# A minibinder against an RNase H type-1 domain-containing protein

Let's begin with an arginine. It stands on a helix of our target, an RNase H type-1 domain-containing protein, between a basic loop and a patch of hydrophobic side chains. Every statement about binding here is inferred from computed structures, and nothing has been measured.

The target: MGRRSPLARAPRPTAPGRHQVHFDSSVKAVDRAPIVVATDASVAAGKVGTGYLATTGETGLRAHLYPQYLTTPRVRVVVSELRAVYWGLRRVLAAHPGRPVEVRVDNLDALDLLHQWQKGGDRMPDGYETRLRSRGRKASLVKLQMYAEYTPGLTFVHEKAHVGNPLNEAADSLAKLGLRSLNGMVPATEIPRLVPLWAGGALAEYRRGRSRG

The starting minibinder: EDEDEDEDEEDEEEEEDIIRYLVNSNIDLAKKVKGPNAKYDIELVLEVAKEAVESGDDMASPEEIEELSKQSGVSVSFLAKLFKDLKNMFYGDS

Structure prediction before any mutation:
């Protein structure tokens, strides 16, 4: 049975060591249309953290090395923002076929790329390698480009940082939690506890704050 | 590059999400052609799609697509599109 239930899925173990942190989970949904996905990335000192939270309850974080000598800081931020979108959107689209989805992004360069992909464009962040990855698989941003081009009912909108939206604040916090865990400042065993705690709290606050978004 | 290597390690959960997205998108399109009450064996299509992705570039042959069509109720043309989309999503064009 290839079936998945976002709410029933056991958390996956994080990758060993301090080179990568990865955790996905699900929390209680807030019923609304369209589905809202908040995403964020945090770039620091050759490392990147990303986070996402959807109103349907899908949530997660990743953090990994991203050496500064490989790309410019602007490109690293744009790529990391787009990766956060890919990882959150992948889960939402799989679990909720046919439902309208709004992704909130606070990086205008990332937003420009997403919009041109929706129109069939193929421009990538400067210097992003689109060559096949291990096992002959496509790069994550190439997959995101395909989602953007082919998914009806998908919109990407600008969300300004620091305007008090609990979903975007949670995505930011999750990205930073990933970075802190990668840096050894948060034990890997805390991630399965903190992610659903913070995501669940943010969705509860979002429901109480109510303007449906 | 280091960032590219860090992202290249898809796990089984990521693969299943992508497969489910493509299968559901294919079935939704088939329902628009035949109507919303058309019945398909989606679980069978998912199982075969997972096997095809694990096989790599050797996606389902025309004979396998015809057999899946008979068993699932999904037309040969929609299944051929599905396996093309699976190849595109998971494997490169370069």
């Amino acid at each position: 049975m290839g079936r998945r239930s976002p709410l029933a899925r056991a958390p996956r173990p994080t990758a060993p060591g301090r080179h990568q942190v990865h955790f996905d989970s699900s929390v209680k949904a807030v019923d609304r249309a369209p589905i809202v996905v908040a995403t964020d990335a945090s770039v620091a000192a050759g490392k990147v953290g990303t986070g996402y939270l959807a109103t349907t309850g899908e949530t997660g974080l990743r953090a990994h090395l991203y050496p500064q000598y490989l790309t410019t800081p602007r490109v690293r931020v744009v790529v990391s923002e787009l990766r956060a979108v890919y990882w959150g959107l992948r889960r939402v689209l799989a679990a909720h076929p046919g439902r309208p989805v709004e992704v909130r992004v606070d990086n205008l360069d990332a937003l420009d790329l997403l919009h041109q992909w929706q129109k069939g464009g193929d421009r990538m962040p400067d210097g992003y390698e689109t060559r096949l990855r291990s096992r002959g698989r496509k790069a994550s941003l190439v997959k995101l480009q395909m989602y953007a081009e082919y998914t009806p009912g998908l919109t990407f909108v600008h969300e300004k940082a620091h305007v008090g939206n609990p979903l975007n604040e949670a995505a930011d916090s999750l990205a930073k939690l990933g970075l802190r865990s990668l840096n050894g400042m948060v034990p890997a065993t805390e991630i399965p506890r903190l992610v659903p705690l913070w995501a669940g709290g943010a969705l509860a606050e979002y429901r109480r704050g109510r303007s449906r978004g | 590059e280091d960032e590219d290597e860090d992202e290249d390690e898809e796990d089984e959960e990521e693969e299943e999400d992508i497969i489910r997205y493509l299968v559901n998108s294919n079935i939704d399109l088939a329902k628009k052609v035949k109507g919303p009450n058309a019945k398909y064996d989606i679980e069978l299509v998912l199982e075969v799609a997972k096997e095809a992705v694990e096989s790599g570039d050797d996606m389902a042959s025309p004979e396998e697509i015809e057999e899946l069509s008979k068993q699932s109720g999904v037309s040969v043309s929609f299944l051929a599109k599905l396996f093309k989309d699976l190849k595109n999503m998971f494997y490169g064009d370069s």

That arginine is target R90, and it forms salt bridges with binder E14 and D17. Binder Y21 and M89 lie against target Y147, while the end of binder helix 4 meets the target loop around R137. We compare each mutant with the reference, the best design so far.

## Y91E

Y91E is predicted to diminish binding. Binder Y91, just past helix 4, rests against target G136 and R137 and hydrogen-bonds to R137 and K138. With glutamate, no reliable pose emerges. An acid looks sensible beside basic residues, but the ring's broad surface may matter more.

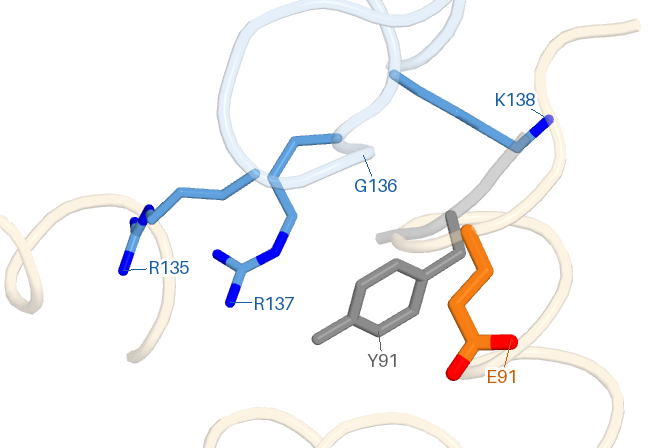
Y91E beside target R135–K138, with the old side chain gray, the new one orange and target residues blue. Dashes in these pictures mark polar contacts in a single prediction; only those that persist from model to model count as bonds in the text.

## Y91F

With Y91F, predicted affinity is essentially unchanged. The pose shifts, the hydrogen bonds go, and phenylalanine only grazes the target loop. The hydroxyl seems dispensable, though we keep tyrosine.

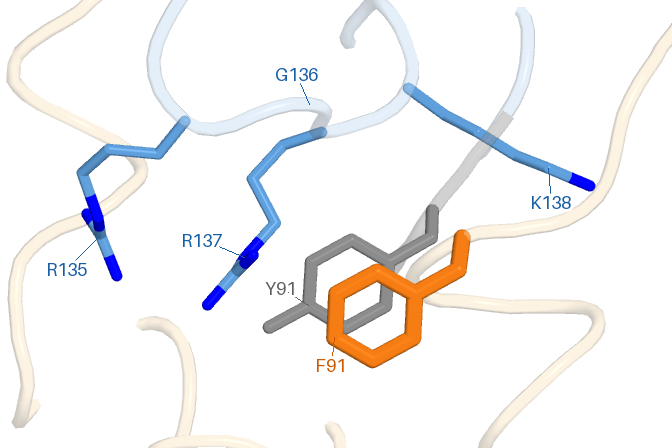
Y91F beside target R135–K138.

## F90L

F90L is predicted to stabilize the complex and becomes the reference. Leucine, in binder helix 4, gives up phenylalanine's packing on target R137 but keeps the backbone hydrogen bond to K138. The binder shifts: its D6 now pairs with target R83 and its D11 with R62, although E15 loses target R135. Perhaps the smaller side chain permits a better overall fit.

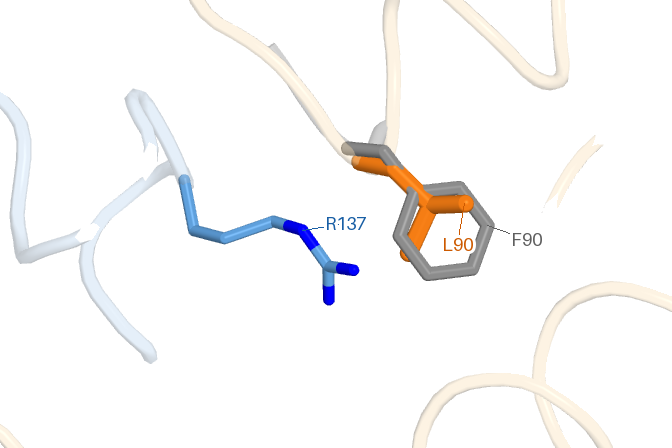
F90L beside target R137.

## D8S+D11N

This mutant is predicted to bind far worse. In the binder's N-terminal loop, D8 forms a salt bridge with target R83, and D11 bridges to R62 and R90. In the shifted pose, serine has no lasting contact and asparagine merely brushes target H22 and R62. Lost charge pairing is the likely cause, though we cannot divide the blame.

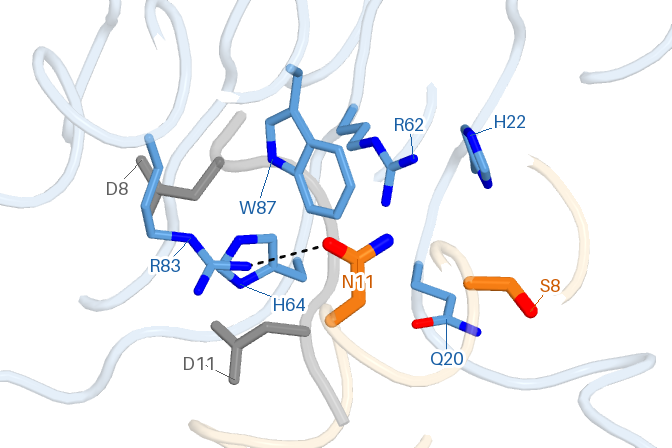
D8S+D11N with target Q20, H22, R62, H64, R83 and W87.

## D17T+L90M

Predicted affinity decreases sharply with D17T+L90M, and no dependable pose remains. Binder D17, in helix 1, pairs with target R90, a salt bridge that neutral threonine cannot make. Methionine could in principle keep binder L90's backbone bond to target K138, so D17T is the more obvious suspect, but neither is tested alone.

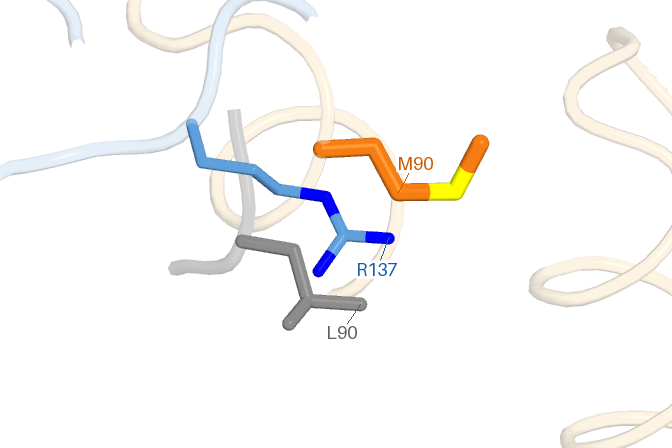
L90M beside target R137.

## D11R+E15T

Together, D11R+E15T are predicted to destabilize the complex severely. Binder D11 loses its salt bridges to target R62 and R90, and position 15 in helix 1 loses its bridge to R137. The binder adopts a different pose, with both new residues near target Q20. Putting a positive charge among arginines plausibly helps drive it from its old seat.

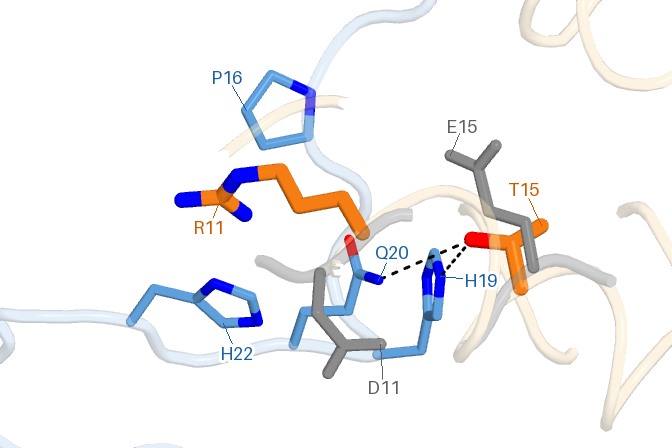
D11R+E15T with target P16, H19, Q20 and H22.

## E3N+E13Y+N88A

This triple mutant is predicted to diminish binding greatly, and its placement is uncertain. Binder E3 and E13 have little contact to lose, whereas N88 in helix 4 hydrogen-bonds to target K138. Alanine removes that polar side chain, but the bulky tyrosine or the reduced negative charge could also contribute.

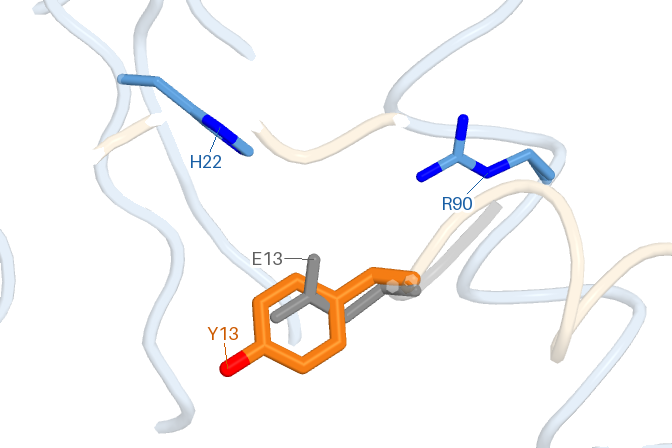
E13Y beside target H22 and R90.

## E7S

E7S leaves predicted affinity about where it was. In the reference, binder loop residue E7 only skims target R83. Serine finds a hydrogen bond to target Q20, while binder D11 loses its packing on H22. The reference stands.

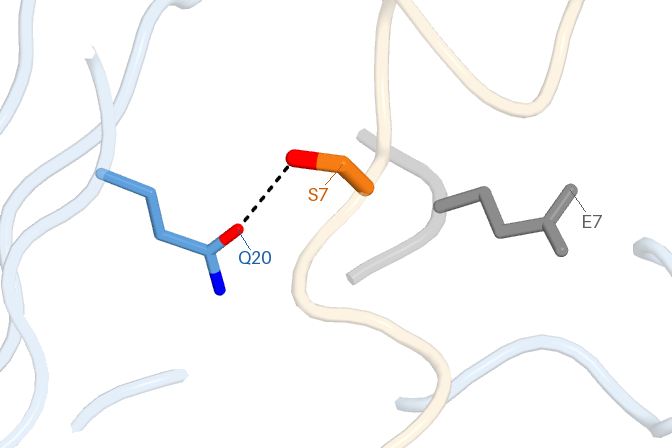
E7S beside target Q20.

## E7N

E7N is predicted to bind about as well as the reference, which we again keep. Asparagine makes only glancing contact with target Q20, H64 and R83. Evidently this position does not need its charge.

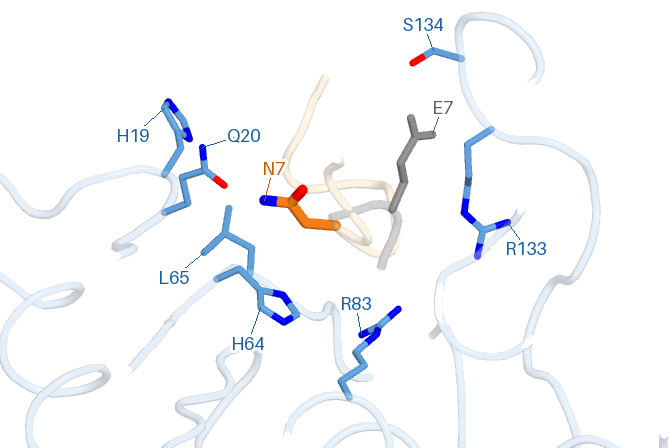
E7N among target residues including Q20, H64 and R83.

## E1Q+E5Y+L90D

Here the complex is predicted to be strongly destabilized, with no trustworthy pose. Binder E1 has no regular partner, E5 lies against target P67 and L70, and L90 makes its backbone bond to K138. Aspartate, a poor helix former, might disturb that end of helix 4, but the three mutations are confounded.

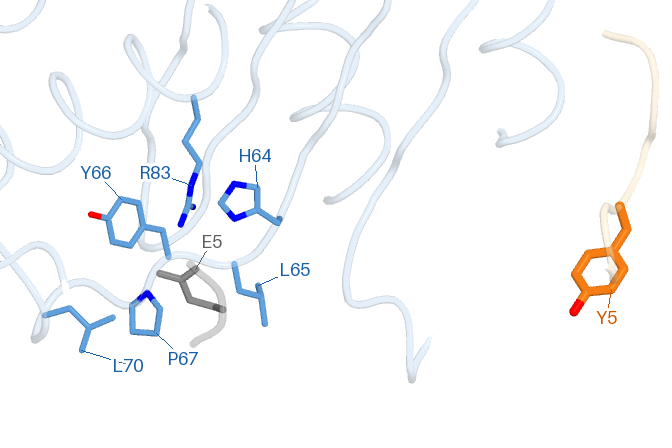
E5Y beside target H64–P67, L70 and R83.

## E7K+I18S

E7K+I18S is predicted to bind much worse and yields no convincing pose. Binder position 7 tolerates neutral residues, but lysine could be repelled by target R83. Binder I18, in helix 1, lightly touches target Y86, K143 and Y147, and serine removes its hydrophobic bulk. Either could be responsible.

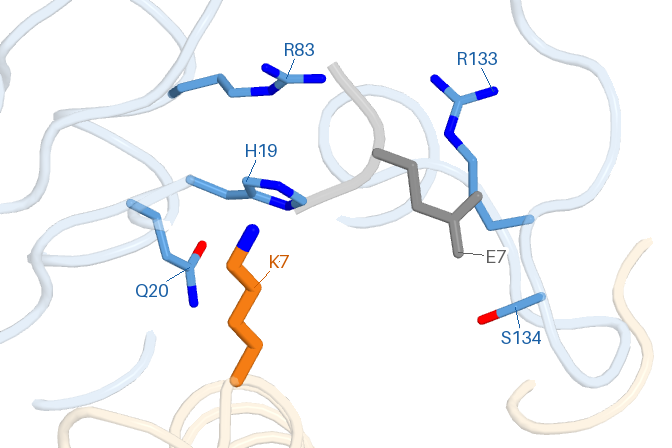
E7K among target H19, Q20, R83, R133 and S134.

## E7S+N24G+A60P

This combination is predicted to boost binding, and all three mutations enter the reference. Binder S7 now rests on target H64. Glycine in helix 1 gives up most of N24's contact with target P97, and binder loop position 60 has no persistent target contact before or after. E7S alone made little difference, and the contacts do not explain the gain.

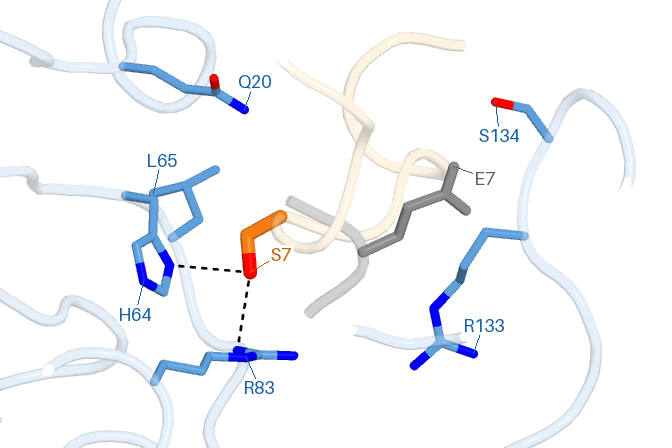
E7S among target residues including Q20, H64 and R83.

## E13W+E15D+Y21N

Predicted affinity decreases steeply for this helix 1 mutant, which has no credible pose. Tryptophan removes a like-charge pairing between binder E13 and target D24, but adds considerable bulk. Aspartate shortens binder E15's reach toward target R137. Asparagine removes the ring of binder Y21, which packs against target L93 and Y147 and hydrogen-bonds to T151. That loss looks costly, though it is not isolated.

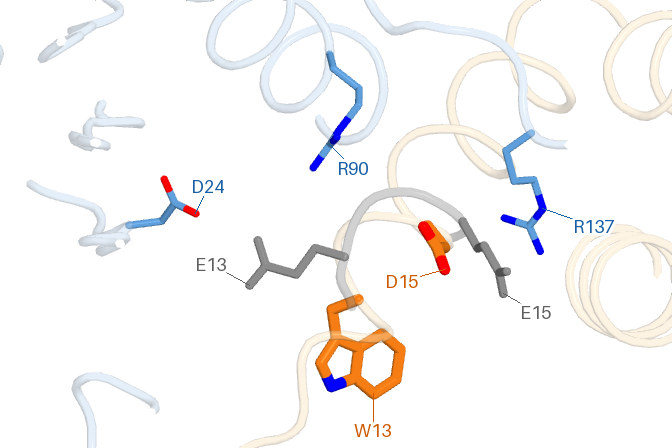
E13W+E15D with target D24, R90 and R137.

## L82A

L82A alone is predicted to destabilize the complex drastically, leaving the pose unresolved. Binder L82 makes no sustained contact with the target. It may instead support the binder's own fold, holding helix 4 in place.

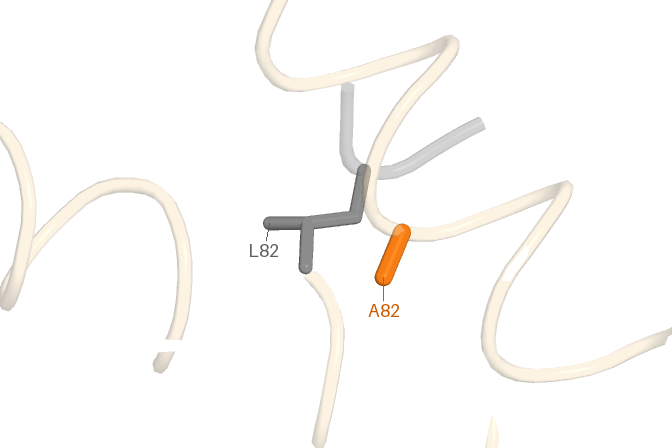
L82A, with no target residue close enough to be drawn.

## D28L+L29A

Predicted affinity increases with D28L+L29A, and both mutations carry forward. Binder D28, in helix 1, barely reaches target G98, whereas leucine settles against P97, a nonpolar ring suited to a hydrophobic partner. Binder position 29 stays off the interface. The new packing is an attractive explanation, but L29A may contribute too.

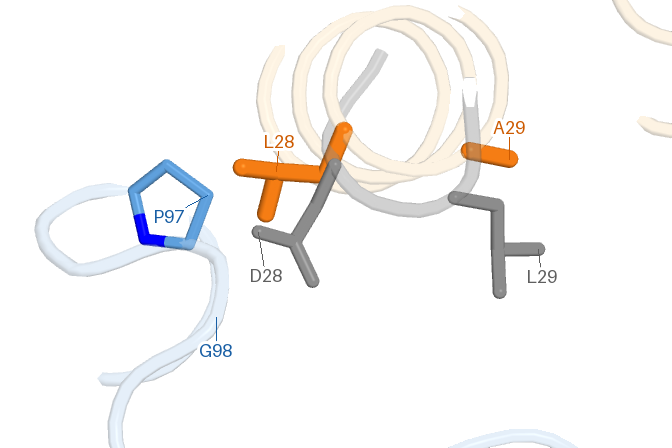
D28L+L29A beside target P97 and G98.

## The final design

The best design overall carries E7S+N24G+D28L+L29A+A60P+F90L. It is predicted to bind far better than the start, with a confidently modelled interface.

Its sequence: EDEDEDSDEEDEEEEEDIIRYLVGSNILAAKKVKGPNAKYDIELVLEVAKEAVESGDDMPSPEEIEELSKQSGVSVSFLAKLFKDLKNMLYGDS

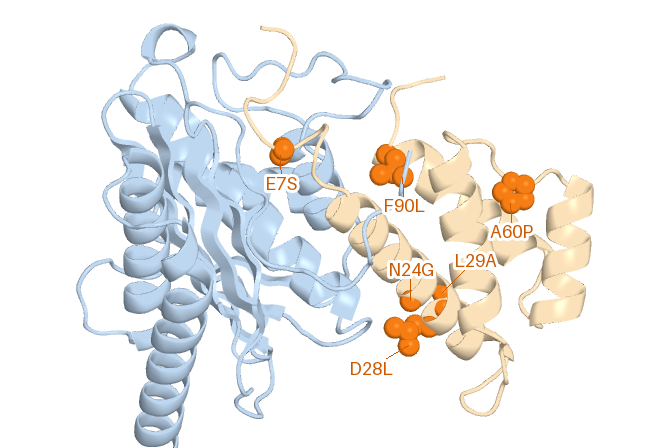
The final complex, with the target pale blue, the binder pale orange and side chains that differ from the start as orange spheres.

## What this target wants

The predictions favor acids facing the target's arginines: binder D8 at R133, D11 at R62 and R90, E14 and D17 at R90, and E15 at R137. They favor nonpolar surfaces alongside, with binder Y21 on target L93 and Y147, M89 on M146 and Y147, and L28 on P97.

At the target's G136–K138 loop, the favored binder has hydrogen-bonding N88, leucine at 90 and an aromatic ring at 91. Much of this rests on modelled contacts and combined mutations, so individual contributions remain uncertain.

Finally, the predictions argue against neutralizing the paired acids, adding positive charge to the binder's N-terminal loop, putting glutamate at binder position 91, or trimming binder L82, which appears to matter even from outside the interface.